User: The target is Peptidase M15A C-terminal domain-containing protein.

Target sequence: MKTKDSSVETKFHPLLTSLLFSFDAMYRKWGGEITITSGSEHTTRHGKTSLHYATPACAVDTRIWDVIVSKGSLAGTIIHAQEQYEALLVMRDLFCKREGIPSSWIDVILEKDHIHTEYQPKREGS

Starting nanobody, numbered sequentially: EVQLVESGGGLVQTGDSLRLSCAASGSTKFFLSDAWFRQAPGKQRELVARVMPVTGTEYADFAKVRFTISRDTAKQTVYLQMSSLRPEDTAVYYCAVFTELWFYWGQGTQVTVSS

Here is the predicted structure of the unmutated complex.
């Protein structure tokens, strides 16, 4: 996995970091890698109560540019943002089962120009 | 490789019910997720319903009451039961499945609801 540039800081909660490795494994099967576009760095783009500003950070934004499959019999196939999002929803679900946490504690949200992922433990019944 | 063929679309009247089918062939692999999407003329493709491996079934708000997604694992077939159809449900309906490595789309089936 990589960052878009040196402005992105990656001081994440350990569980969020582990989830990102699970996401990156999917991207690597396509022949790419996950690219972090916003992490723990302080910006004016997020609200003051944003999980990007938790210590350690509990939110991350990742790039949704088309991924072109680079290997195997499906080389040249394009993975668009919608397919990336649907795949990451599945990976989040399986990750939460493995970690023994509710899937509702991890939101994966397709936004206009990125996927936003956040970790927020919730009370029973939320 | 998985191939998906949708069927069951057609022209119906407001208030009618319709069942869409999506038959998968070419693989017996376990589906981690399956879904129905739709695309109306001039609009973006939108989720109708999905089945997740752990959290189960999720519906778009417009579908929560009127539509039911289901799966027959023995037949490798995904269904969308639609009831109380309205003109705004007119679209091409696509099934999609995610296997452990890859995301597959069907070619779509037209549903037209007349007023």
């Amino acid at each position: 996995m990589k960052t878009k540039d040196s402005s992105v800081e990656t001081k994440f909660h350990p569980l969020l970091t582990s989830l990102l490795f699970s996401f990156d494994a999917m991207y690597r099967k396509w022949g790419g890698e996950i690219t972090i576009t916003s992490g723990s760095e302080h910006t004016t783009r997020h609200g003051k109560t944003s999980l990007h500003y938790a210590t350690p950070a509990c939110a991350v934004d990742t790039r949704i540019w088309d991924v072109i499959v680079s290997k195997g019999s499906l080389a040249g196939t394009i993975i668009h943002a919608q397919e990336q999002y649907e795949a990451l929803l599945v990976m989040r679900d399986l990750f939460c089962k493995r970690e023994g946490i509710p899937s509702s504690w991890i939101d994966v949200i397709l936004e206009k120009d990125h996927i936003h992922t956040e970790y927020q433990p919730k009370r029973e019944g939320s | 490789e998985v191939q998906l063929v949708e069927s069951g679309g057609g022209l119906v009247q407001t208030g009618d019910s319709l069942r869409l089918s999506c038959a998968a062939s070419g693989s017996t692999k376990f589906f981690l997720s399956d879904a129905w999407f739709r695309q109306a003329p001039g609009k973006q493709r939108e989720l109708v319903a999905r089945v997740m491996p752990v959290t189960g079934t999720e519906y778009a708000d417009f579908a929560k009451v009127r539509f039911t997604i289901s799966r027959d694992t023995a037949k490798q077939t995904v269904y969308l039961q639609m009831s109380s159809l309205r003109p705004e449900d007119t679209a091409v309906y696509y099934c999609a499945v995610f296997t452990e490595l890859w995301f597959y789309w069907g070619q779509g089936t037209q549903v037209t609801v007349s007023s």

Expert: All structures and binding outcomes here are computed predictions, not measurements.

User: What does R50M+F98M do to the nanobody?

Expert: Predicted binding is greatly reduced, and the variant has no reliable pose. In the starting design, R50 in CDR2 forms a salt bridge with target E86, while F98 in CDR3 rests against target M26, A87 and V90. Methionine supplies neither the charge nor the ring, so either loss could matter.

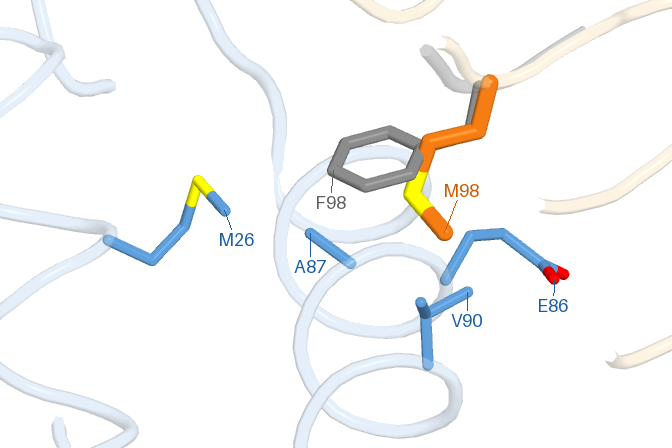
F98M overlaid on the parent's pose near target M26, E86, A87 and V90, with the old side chain gray, the new one orange and target residues blue. Throughout, dashed lines are the polar contacts of just the one model drawn; some don't hold up in repeat predictions, and the text doesn't count them.

User: What about P53E+V54D in CDR2?

Expert: The modelled interface deteriorates sharply, leaving the binder's placement uncertain. The parent's P53 lies against target V90, D93 and L94, and V54 touches target D93 and K97, with a backbone hydrogen bond to D93. New negative charges beside that aspartate would probably repel it.

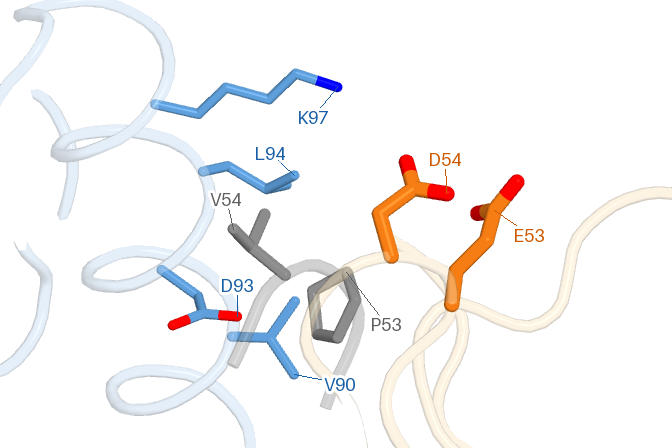
P53E+V54D overlaid on the parent's pose, with target V90, D93, L94 and K97.

User: And P53L+F98Y?

Expert: This variant is predicted to bind far more weakly, with no dependable pose. Leucine stays nonpolar but gives up proline's backbone restraint, and tyrosine brings a hydroxyl to the nonpolar patch of target M26, A87 and V90. Their effects cannot be separated.

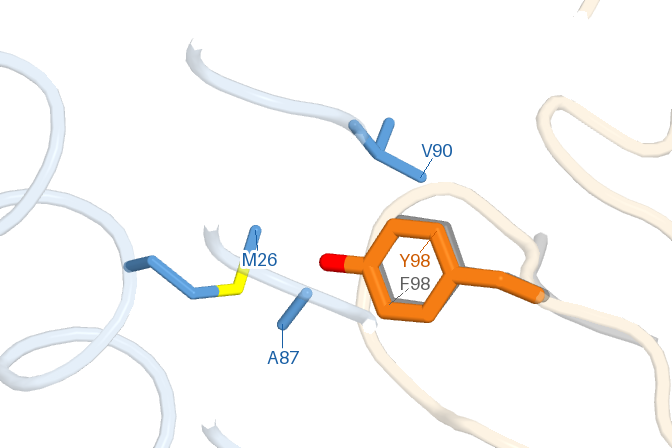
F98Y beside target M26, A87 and V90.

User: How does R50V+F98V fare?

Expert: Predicted affinity is much lower, and no convincing complex forms. Valine cannot pair with target E86 as the arginine does, and is probably too short to cover the patch under F98.

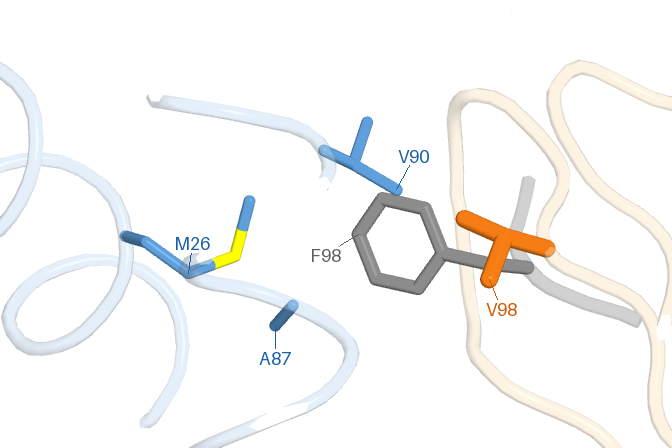
F98V overlaid on the parent's pose, with target M26, A87 and V90.

User: What happens with R50S+T55N?

Expert: The pair is predicted to destabilize the complex severely, and the pose becomes unreliable. Serine removes the salt bridge to target E86. The parent's T55 hydrogen-bonds to target D93 through both backbone and side chain, a geometry asparagine may not reproduce.

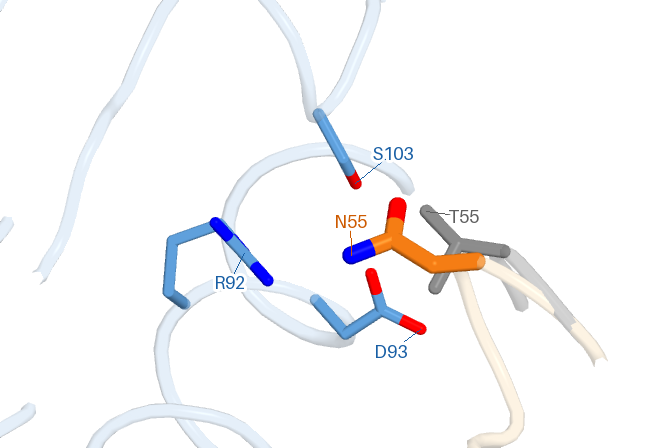
T55N overlaid on the parent's pose, with target R92, D93 and S103.

User: What does L101I+W102Y in CDR3 do?

Expert: The modelled interface improves, and this design becomes the parent. L101 leans on target K29, whereas I101 makes a backbone hydrogen bond to target W30. W102 touches target W30, V69, L74, T77 and I79, and the smaller Y102 retains V69, L74 and I79. The loop may settle in a way that favors the new bond, though neither change is tested alone.

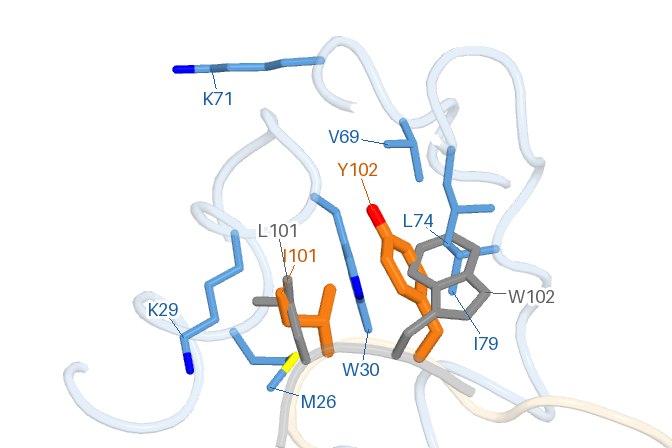
L101I+W102Y among target M26, K29, W30, V69, K71, L74 and I79.

User: From that parent, what about R50F+F103Y?

Expert: Predicted binding is heavily reduced, without a trustworthy pose. Phenylalanine at 50 leaves target E86 without its salt bridge. Binder F103, in CDR3, sits against target E83 and E86, where an added hydroxyl might crowd the fit.

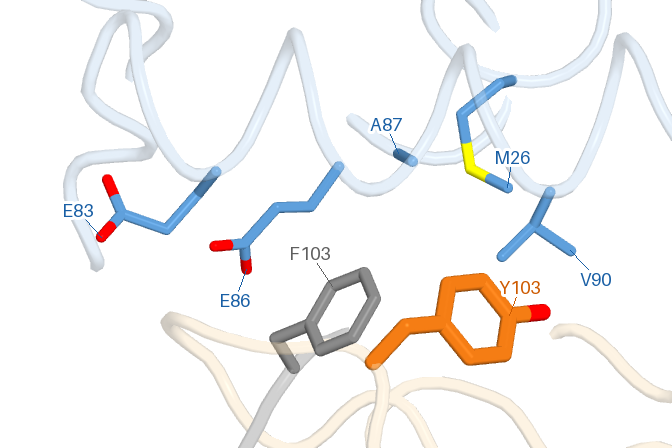
F103Y beside target M26, E83, E86, A87 and V90.

User: And E100Q+F103Y?

Expert: Predicted affinity is far lower, and the binder finds no clear placement. The parent's E100 only grazes target M26 and K29. Its small role casts suspicion on F103Y, although neutralizing it could also remove an attraction to the lysine.

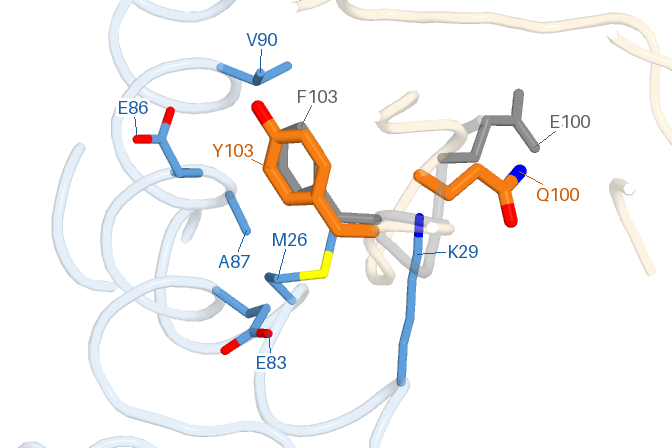
E100Q+F103Y overlaid on the parent's pose, with target M26, K29, E83, E86, A87 and V90.

User: How about R50Y+I101L?

Expert: The modelled interface deteriorates badly, with no credible pose. Tyrosine lacks the charge to pair with target E86, and leucine may disturb the backbone hydrogen bond from position 101 to target W30. The starting design holds its pose with L101, so the lost arginine is the likelier cause.

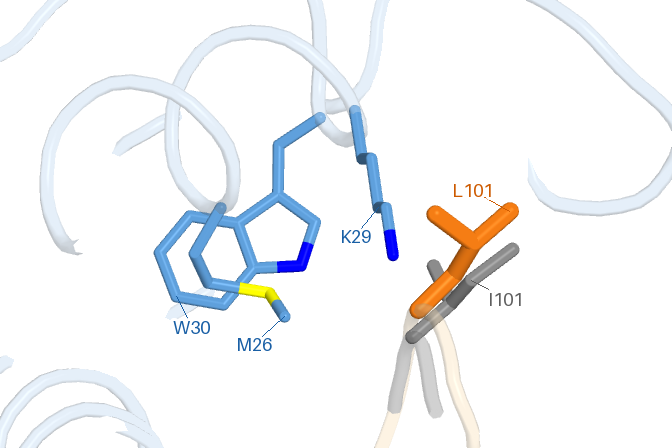
I101L overlaid on the parent's pose, with target M26, K29 and W30.

User: What does S33P+I101L give?

Expert: It is predicted to bind much more weakly, and its pose is uncertain. Binder S33, in CDR1, merely brushes target V90, so its contacts explain little. Proline could distort the backbone there, or leucine could sit poorly beside Y102.

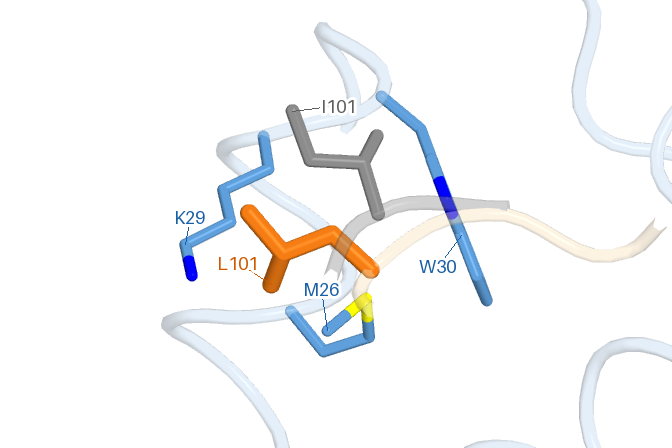
I101L overlaid on the parent's pose near target M26, K29 and W30.

User: What about F98T+F103Y?

Expert: These changes are predicted to destabilize the complex strongly, leaving no reliable pose. In this parent, F98 covers target M26, A87, V90 and M91, which a small polar threonine probably cannot do. F103Y also alters the ring against target E83 and E86.

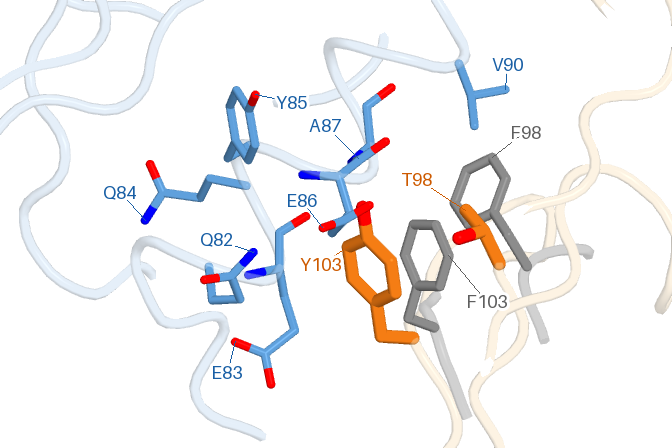
F98T+F103Y overlaid on the parent's pose, with target Q82, E83, Q84, Y85, E86, A87 and V90.

User: And M52L+T55S in CDR2?

Expert: Predicted binding is improved, and both changes carry forward into the new parent. M52 touches target L89, V90 and D93, while L52 keeps only L89. S55 packs less against target D93 than threonine but preserves the backbone and side-chain hydrogen bonds. Elsewhere, binder F37 gains contact with target Q82, R50 with target L89, and I101 with target K29. The trimmer side chains may together let the whole face seat better.

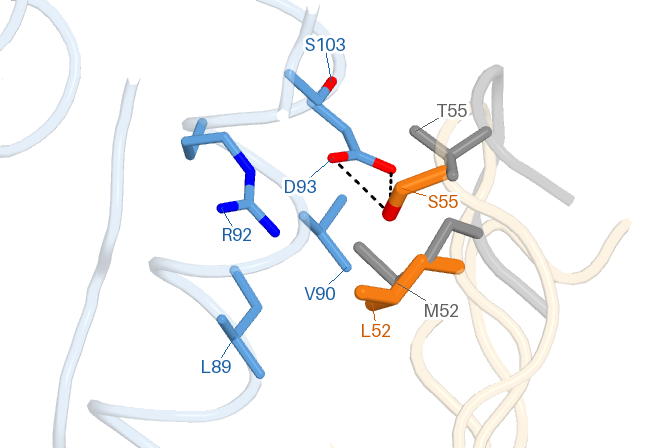
M52L+T55S beside target L89, V90, R92, D93 and S103.

User: What does F98Y+Y104N do to this parent?

Expert: Predicted affinity is lower, though the pose holds. Y98 still lies against target M26, A87 and V90, so tyrosine can fit there. Binder Y104 only skims target L74, and N104 makes no lasting contact. Binder I101 also loses target K29 and Y102 loses target W30, suggesting a shift in CDR3 that either change could cause.

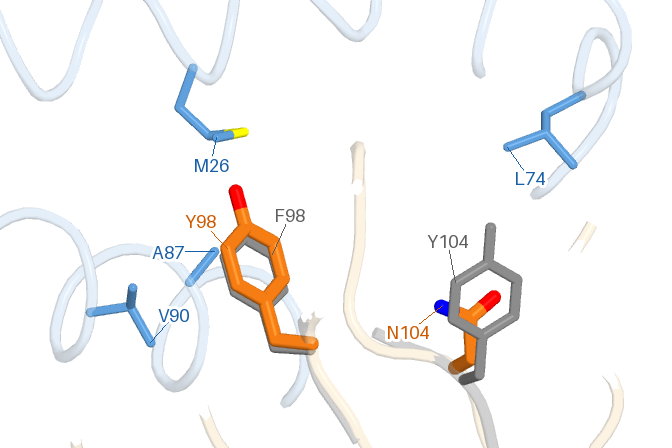
F98Y+Y104N with target M26, L74, A87 and V90.

User: And L52F+F98Y?

Expert: The modelled interface deteriorates greatly, and no dependable pose remains. The parent's L52 rests on target L89, where a rigid ring may be too bulky. Since Y98 keeps its contacts in the previous step, L52F or the combination is the likelier problem.

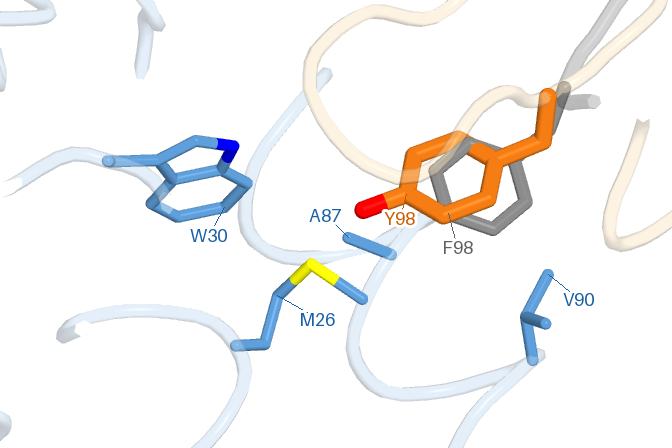
F98Y beside target M26, W30, A87 and V90.

User: What happens with P53D+V54S?

Expert: The variant is predicted to bind far more weakly. D53 has no steady contact in place of proline's packing on target V90, D93 and L94. S54 loses the backbone hydrogen bond to target D93 and only grazes it, K97 and S103. Binder L52 leaves target L89, and Y102 trades target W30 for T77 and I79. This stretch seems to need nonpolar side chains to stay seated.

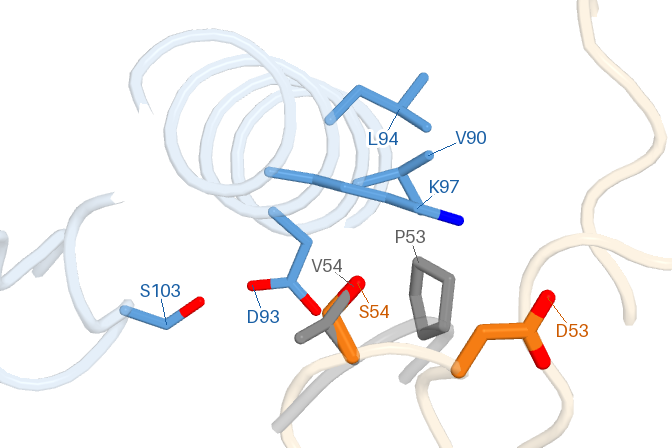
P53D+V54S with target V90, D93, L94, K97 and S103.

User: How does R50Y+Y102V fare?

Expert: Predicted binding is sharply reduced, with no convincing placement. The parent's R50 pairs with target E86 and touches L89, while its Y102 lies against target W30 and L74. Losing the charge and losing the ring could each contribute.

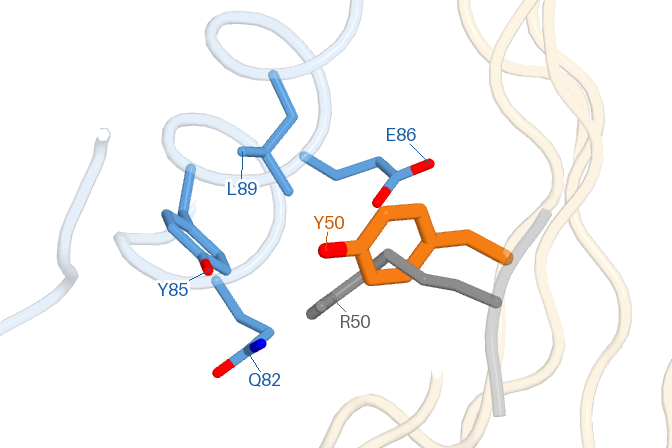
R50Y beside target Q82, Y85, E86 and L89.

User: Which design is best overall?

Expert: The one carrying M52L+T55S+L101I+W102Y. Its predicted binding is greatly improved over the start, and its interface is modelled with confidence.

Final sequence: EVQLVESGGGLVQTGDSLRLSCAASGSTKFFLSDAWFRQAPGKQRELVARVLPVSGTEYADFAKVRFTISRDTAKQTVYLQMSSLRPEDTAVYYCAVFTEIYFYWGQGTQVTVSS

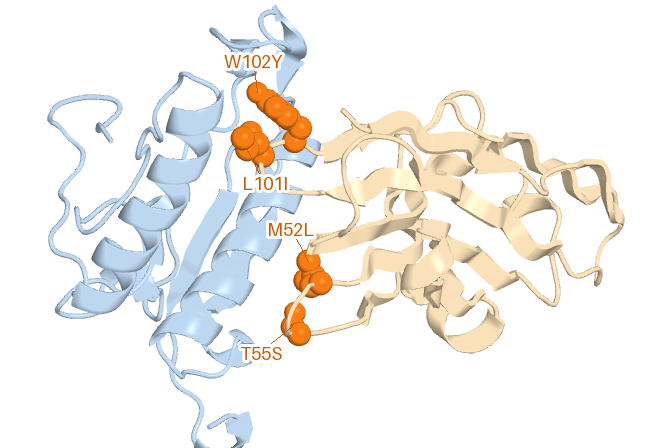
The final complex, with the target pale blue, the binder pale orange and side chains that differ from the start as orange spheres.

User: What does this target want from a binder?

Expert: The predictions favor a binder that follows the target helix from Q82 to K97. Binder R50 supplies a positive charge for target E86, and every variant replacing it loses a reliable pose. Nonpolar L52, P53 and V54 cover target L89, V90, L94 and K97, while the backbone of V54 and a small hydroxyl residue, S55, hydrogen-bond to target D93. Binder L32, F37 and W105, never varied, add contacts along the same helix.

In CDR3, the predictions favor phenylalanine at 98 for target M26, A87 and V90, and at 103 for target E83 and E86. They also favor I101 with Y102 against target K29, W30 and L74.

They disfavor uncharged residues at 50, acidic or polar pairs at 53 and 54, small residues at 98, tyrosine at 103 and probably a ring at 52. Because every step pairs changes, these preferences for individual positions remain inferences.